# Side-chain swaps in a minibinder against bacterial inorganic diphosphatase

The target was a bacterial inorganic diphosphatase.

Target sequence: MLDDLGAPADPLSVIIEVPRGGHIKRALDAQGQVSGVQLLSPLPCPFNYGCAPAIDGQDGDPLDAIVLGPALRLGDRLTLPVVGVVRFMDRGAVDDKWILSATPPTWADDRALRRFFGLYALAKRLVNVLRRERGETSLRGVEWRIPPLSSSG

Starting binder sequence: MTREEEIIELVKEILEILKKNDPDDILDKIKDLVEEKKEESENPEMYEALLKELDEDPEDMKKLFKEAKEALQ

Predicted complex (target, then binder):
Amino acid sequence: MLDDLGAPADPLSVIIEVPRGGHIKRALDAQGQVSGVQLLSPLPCPFNYGCAPAIDGQDGDPLDAIVLGPALRLGDRLTLPVVGVVRFMDRGAVDDKWILSATPPTWADDRALRRFFGLYALAKRLVNVLRRERGETSLRGVEWRIPPLSSSG
Amino acid sequence: MTREEEIIELVKEILEILKKNDPDDILDKIKDLVEEKKEESENPEMYEALLKELDEDPEDMKKLFKEAKEALQ
């Protein structure tokens, strides 16, 4: 049986919005409201973050995407295979982040994603409570098509 | 200060409490901070909502804050 994460396309074409190592300064959502991601802005983003503009995410925004590997540049466009997904809920709606990579992911990548999105989930939950907004906000997990490699070979 | 700016500032201060304090002290320090902010704010109802959330299941909140502290280290 093939491992099927349910990706809307594979490979995915994406545009980079926050290069790895960059600070998240465009964390406002389409409505101009603070996203939880801006609340982590003192921390460098541990991966490249962006979107797949040809595919609607179910929340009315373009589909979210993460690109592993070396830092890219704002506005870079790539087409890469799907290697995993960050399963995320926000206010009761699916808000999964699709993980792309030219190379096999590592357990360091897994830890960085879980740390970042765990903090993001807490920050977003706090924001949602303060805004009196209902529904589950949580990191449900990180899933990989093929198990990540160890850092030592 | 706008309502959105208050929200951003509060969450950043909570993250600092997570970084700087032992897990056993975090919830109480966060509640003290939120009470102080409520008294100073033109938007006390949002801080009241957070205090209610913090008090509803304190052990669950302690666990979440402990996990977040570990993620920050």

All structures and effects on binding described here are a computational model's predictions, presumably reasonable but not measured.

## M46→V

Binder M46, in helix 3, rested against target L130. Swapping it for valine lowered predicted affinity sharply. V46 still reached L130, but binder L10 and L50 no longer did, suggesting that the shorter, branched side chain disturbed a shared hydrophobic cluster. The starting design remained the running best.

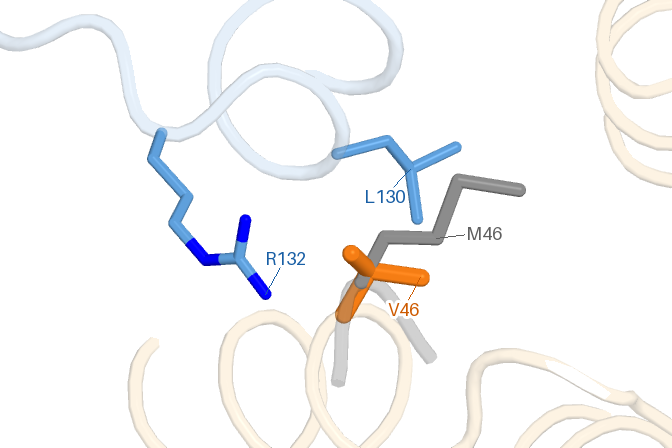
M46→V beside target L130 and R132, with the old side chain gray, the new one orange and target residues blue. Only one of the repeated predictions is pictured each time, with dashes for its possible hydrogen bonds; only those that persist from model to model count as bonds in the text.

## E4→F/V11→T/D60→E

Binder E4 formed a salt bridge with target R131, while V11 grazed target A123, L126, V127 and L130, and D60 grazed target R125. The calculation strongly disfavored the triple swap and gave no reliable binding geometry. Losing the charge pair or putting a hydroxyl near hydrophobic residues could each have contributed.

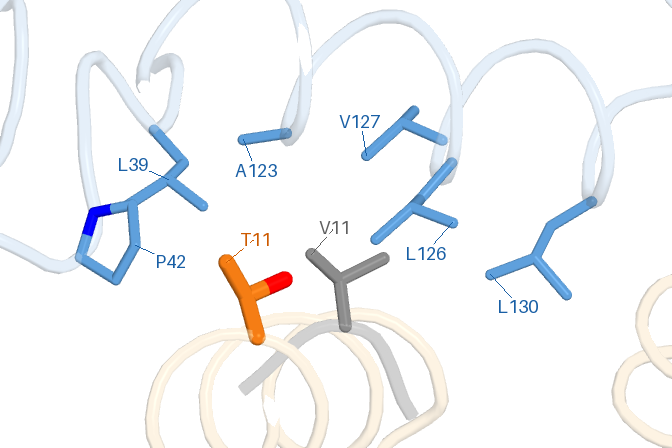
V11→T among target L39, P42, A123, L126, V127 and L130.

## I8→L/E67→R/A71→L

Binder I8 lay against target V34 and L39, E67 had no consistent partner, and A71 touched target R115 and shared a backbone hydrogen bond with it. Predicted affinity increased, and all three swaps were carried into the new running best.

L71 kept the R115 interactions and added target G118 and L119. L8 met target A27 and L39, while R67 found no steady contact. Elsewhere, binder E4 gained a hydrogen bond to the backbone of target V34, and binder K12 reached target P42. Broader hydrophobic coverage by L71 was a plausible contributor, although the swaps were not separated.

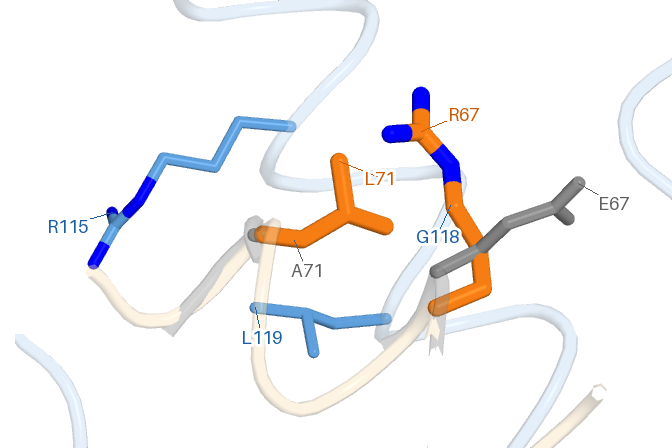
A71→L and E67→R with target R115, G118 and L119.

## L8→F

Phenylalanine replaced binder L8, which touched target A27 and L39. Predicted affinity was essentially unchanged, and the running best kept leucine. The ring lay against target R26, V34 and S41, apparently exchanging one set of contacts for another of similar worth.

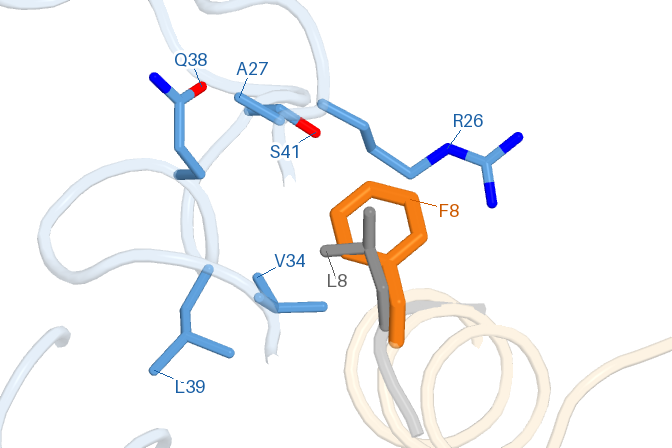
L8→F among target R26, A27, V34, L39 and S41.

## L10→F/L18→Y/L50→N

Binder L10 and L50 both contacted target L130, with L50 also meeting V129; binder L18 only brushed target L122. This design was predicted to destabilize the complex greatly, and its placement was uncertain. Asparagine was probably a poor partner for the aliphatic patch, though either new ring might also have crowded the binder's core.

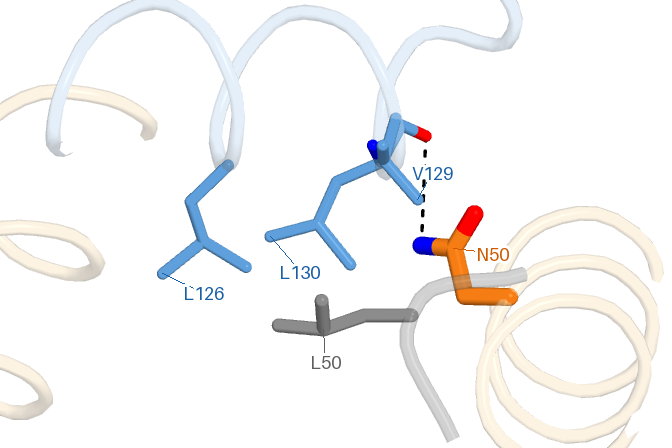
L50→N near target L126, V129 and L130.

## L50→R/E53→R/M61→L

Binder L50 covered target V129 and L130. Binder E53 touched V129 and formed a salt bridge with target R125, which binder M61 skimmed. With the three swaps, predicted affinity was much lower.

The binder shifted on the target. R50 retained L130, and L61 had no steady partner. R53 contacted target V129, L130 and R132 and hydrogen-bonded to the L130 backbone, but brought its positive charge close to R132. Trading a salt bridge for repulsion may have outweighed the added contacts.

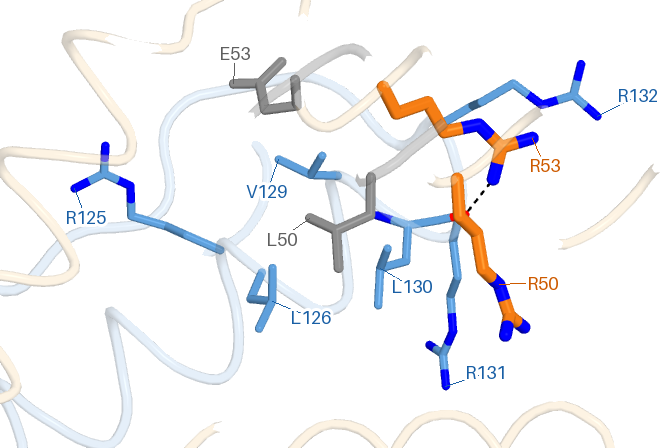
E53→R and L50→R with target R125, V129, L130 and R132.

## E4→D/L8→P/L50→Q

Binder E4 touched target G32 and Q33, bonded to the V34 backbone and paired with R131. Binder L8 met target A27 and L39, and L50 met target V129 and L130. Predicted affinity decreased steeply, and no trustworthy complex emerged. Proline might have distorted helix 1, while aspartate shortened the acid's reach and glutamine made a hydrophobic position polar.

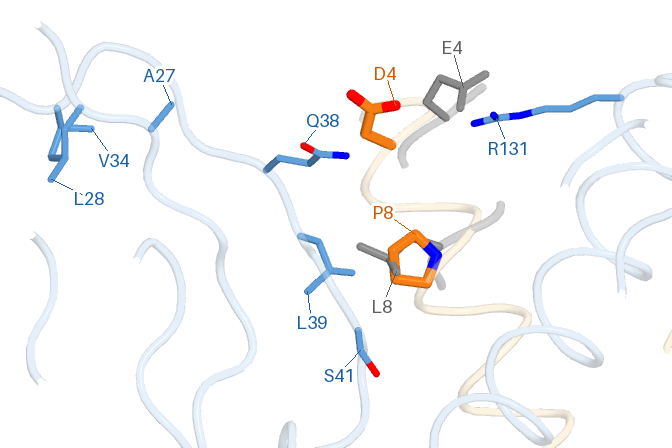
E4→D and L8→P near target A27, V34, L39 and R131.

## A68→T

Binder A68, in helix 4, made only glancing contact with target L119 and L122. Threonine here was disfavored by the calculation. It touched those residues and target G118 only lightly. Binder L8, L50 and M61 gained contacts, but E4 lost target Q33 and V34, and L10 lost target L130. The branched side chain may have nudged the binder into a poorer fit.

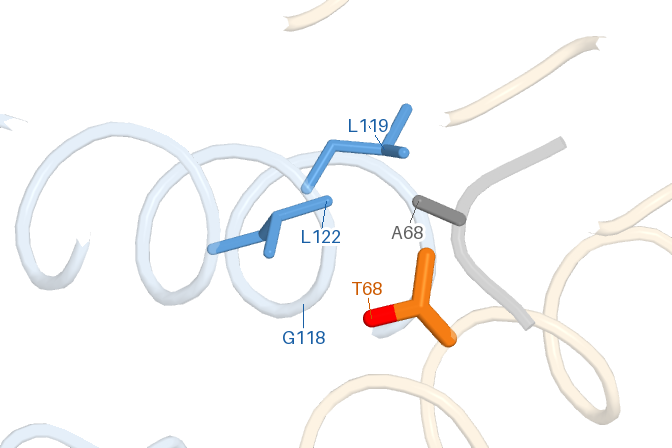
A68→T beside target G118, L119 and L122.

## L15→F

Binder L15, in helix 1, scarcely reached target L40. Phenylalanine was predicted to stabilize the complex, and this design became the running best. F15 contacted target P42, L119, L122 and A123, and binder V11 now met target L126, although E4 lost its Q33 and V34 contacts and K12 lost P42. The ring probably filled a hydrophobic space between the target's loop and helix that leucine had left open.

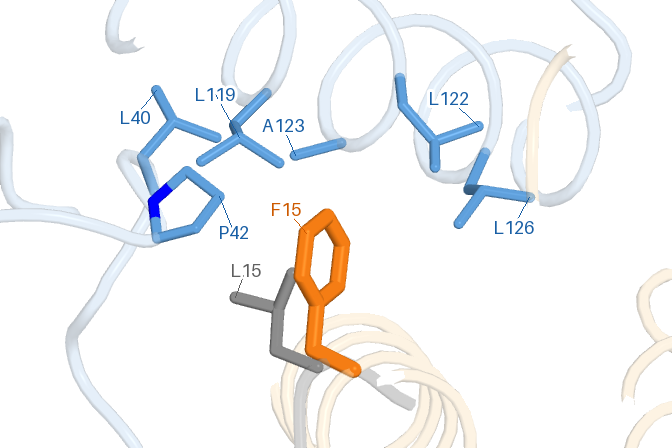
L15→F among target L40, P42, L119, L122, A123 and L126.

## E45→R

This swap reversed the charge of binder E45, which leaned on target R132. Predicted affinity stayed about level, so the running best retained glutamate. R45 sat near the like charge of R132, a pairing perhaps tolerated because both flexible side chains could turn toward solvent.

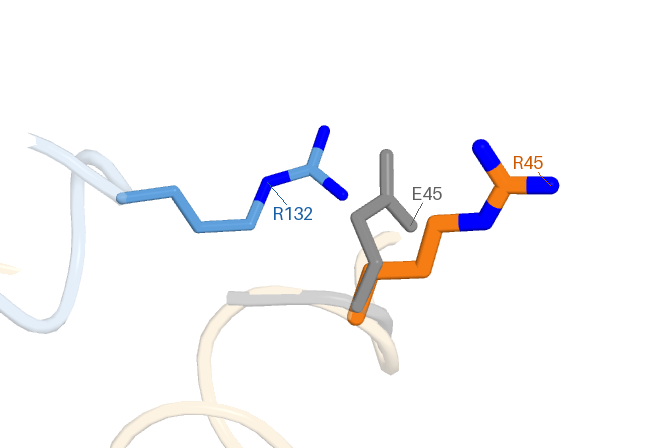
E45→R next to target R132.

## L10→I/M46→K/M61→R

Binder L10 and M46 both pressed against target L130, while M61 lightly touched target R125. The swaps were expected to reduce affinity greatly, and the binder could not be placed with confidence. Likely liabilities included disruption of the L130 cluster and added positive charge near the target's arginines.

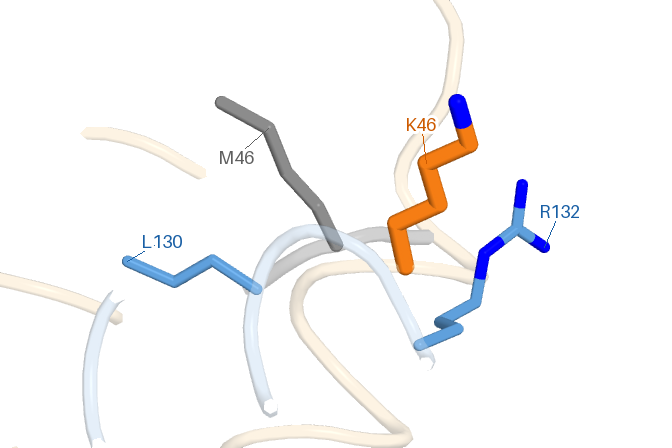
M46→K near target L130 and R132, with the variant laid onto the earlier design's pose.

## E4→Q/V11→T/L72→W

Binder E4 paired with target R131, V11 contacted target A123 and L126, and L72 touched target L119 and made a backbone hydrogen bond with R115. Predicted affinity fell far below that of the running best.

Q4 held R131 through a hydrogen bond instead of a salt bridge, and T11 made only faint contacts. W72 reached target L43 and L119 but lost the R115 bond. Binder F15 also lost target P42. Several weakened interactions probably added up.

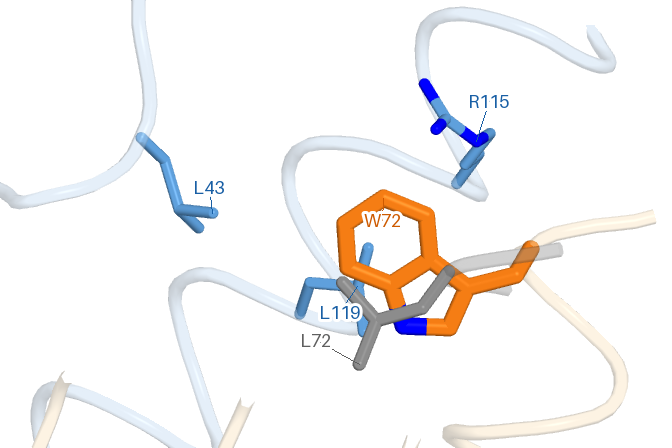
L72→W beside target L43, R115 and L119.

## E45→Y/M61→L/L72→H

Binder E45 touched target R132, M61 grazed target R125, and L72 engaged target R115 and L119. This combination was heavily disfavored by the calculation. Y45 and L61 preserved the earlier contacts, whereas H72 kept L119 but lost the backbone bond to R115. Binder V11 also lost target A123 and L126, and F15 lost target L122. The more polar histidine may have unsettled this end of the interface, but it was not tested alone.

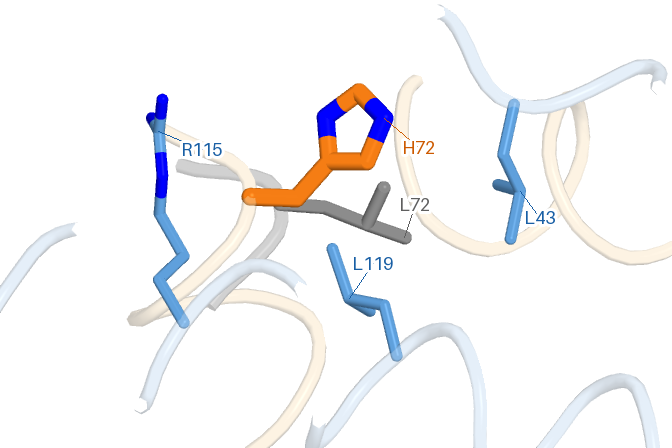
L72→H with target L43, R115 and L119.

## E5→D/L50→I/L71→I

Binder E5 brushed target R26, L50 covered target V129 and L130, and L71 lay along target R115, G118 and L119. A large decrease in predicted affinity followed, with no dependable bound structure to explain it. Isoleucine branches closer to the backbone than leucine, so shape may have mattered even with hydrophobicity preserved.

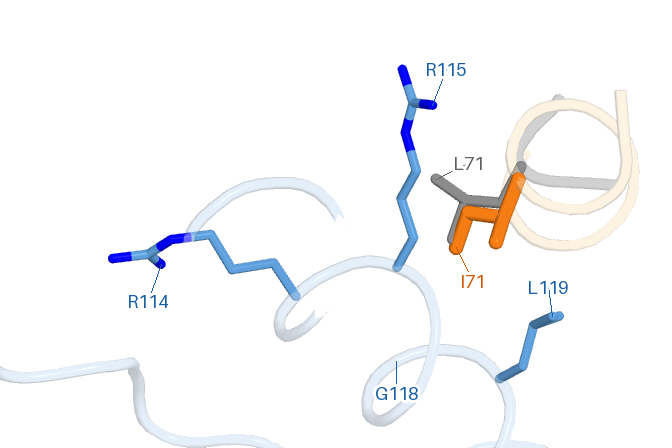
L71→I near target R114, R115, G118 and L119.

## L71→Y

Tyrosine replaced binder L71, the neighbor of target R115, G118 and L119. Predicted affinity was lower. Y71 kept the same partners and its backbone hydrogen bond, but binder L72 lost its own bond to R115, and V11 lost target L126. Accommodating the ring seemingly came at the expense of contacts elsewhere.

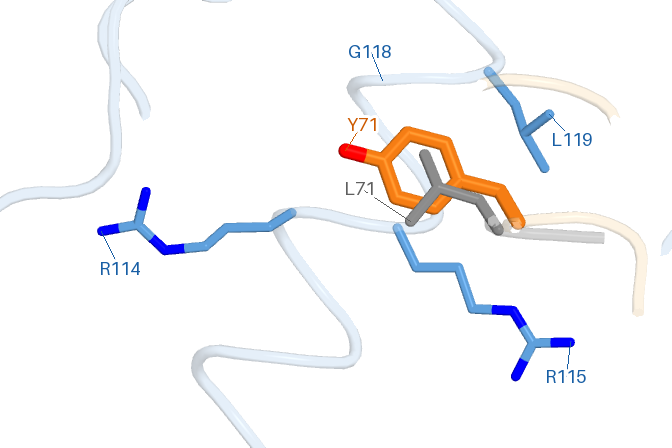
L71→Y beside target R114, R115, G118 and L119.

## A49→L/A68→V/L71→A

Binder A49 touched target R132, A68 skimmed target L119 and L122, and L71 covered target R115, G118 and L119. Together the swaps were predicted to destabilize the complex severely. L49 kept R132, but V68 only grazed G118 and A71 only grazed R115. Both backbone hydrogen bonds to R115 disappeared. Extra bulk at 68 and less at 71 may have unseated helix 4.

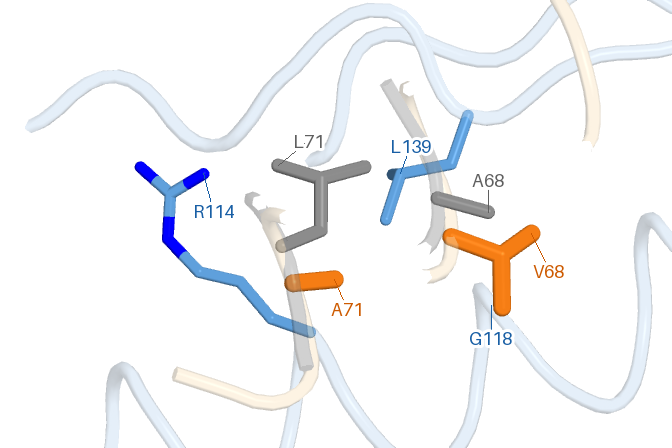
L71→A and A68→V with target R114, G118 and L139, the old binder laid onto the new pose.

## F15→L/E45→D/M61→K

Binder F15 nestled among target P42, L119, L122 and A123, E45 touched target R132, and M61 brushed target R125. The calculation disfavored this design. L15 retained only P42, D45 made a backbone hydrogen bond with R132, and K61 had no steady partner. The earlier contacts of binder E4 and K12 returned, but V11 lost its packing and E53 its salt bridge. The result was consistent with a useful role for the ring at 15, although the other swaps could have contributed.

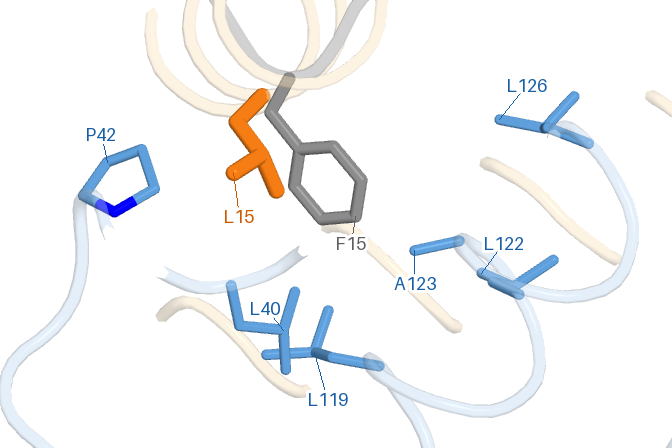
F15→L among target L40, P42, L119, L122, A123 and L126.

## L10→Q/F15→N/E45→R

Binder L10 met target L130, F15 bridged target P42 and the helix bearing L119, and E45 touched target R132. Predicted affinity was far lower, and the bound arrangement was unresolved. Since E45→R alone had made little difference, the polar amides at two hydrophobic positions were the likelier cause.

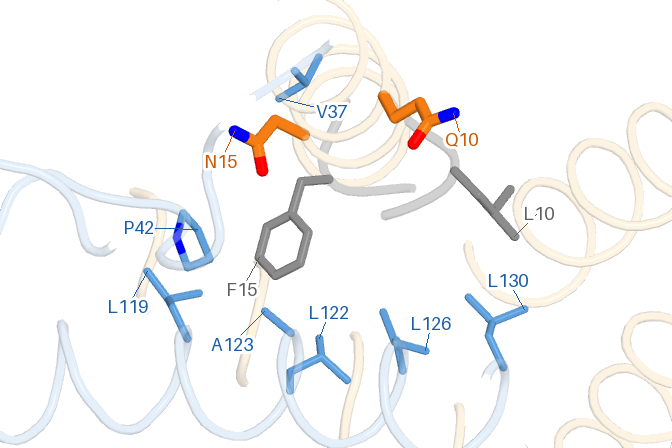
F15→N and L10→Q with target P42, L119, L122, A123 and L130, the variant laid onto the earlier design's pose.

## I14→M

Binder I14 sat against target L126. Methionine in its place was expected to reduce affinity substantially. M14 still touched L126, and binder E4 and K12 regained earlier contacts, but V11 lost target A123 and L126, and F15 lost target L119. Isoleucine's compact shape may have helped keep these neighbors aligned with the target helix.

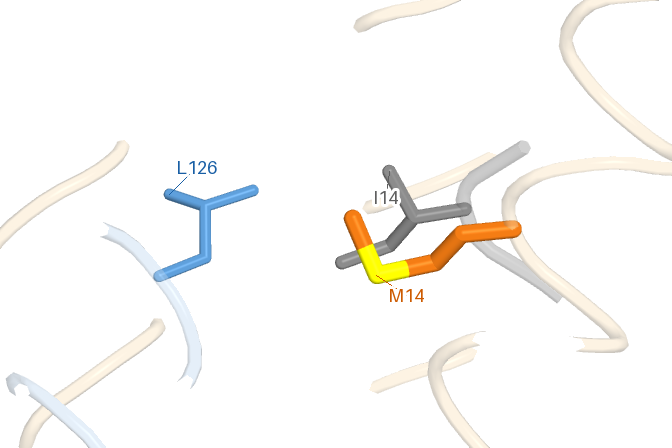
I14→M against target L126.

## What the target wants from a binder

The best design overall carried I8→L/L15→F/E67→R/A71→L. Its predicted affinity was much higher than that of the starting design, and its interface was modelled with confidence.

Final binder sequence: MTREEEILELVKEIFEILKKNDPDDILDKIKDLVEEKKEESENPEMYEALLKELDEDPEDMKKLFKRAKELLQ

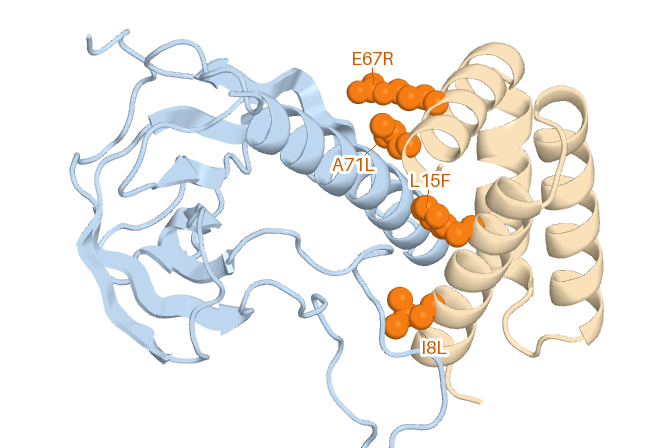
The final complex, with the target pale blue, the binder pale orange and side chains that differ from the start as orange spheres.

The predictions favored a close hydrophobic fit along the target helix from L119 to L130. Binder I7, L10, M46 and L50 gathered around target L130, V11 and I14 covered target L126, and F65 met target L122. Phenylalanine at binder position 15, bridging this helix and target P42, gave the only gain traced to a single swap. Leucines at binder 71 and 72 suited target R115 and L119, with a small alanine preferred at 68.

Around this patch, the favored designs kept binder E4 and E53 paired with target R131 and R125, although neither glutamate was swapped alone. Binder position 8 accepted leucine or phenylalanine, and position 45 tolerated either charge.

The predictions argued against valine at binder 46, methionine at 14, threonine at 68 and tyrosine at 71. They also disfavored combinations that put polar groups at hydrophobic contacts, removed the salt bridges or introduced proline into helix 1. Keeping a residue's own contact was often insufficient: the preferred side chains also left the surrounding hydrophobic packing intact.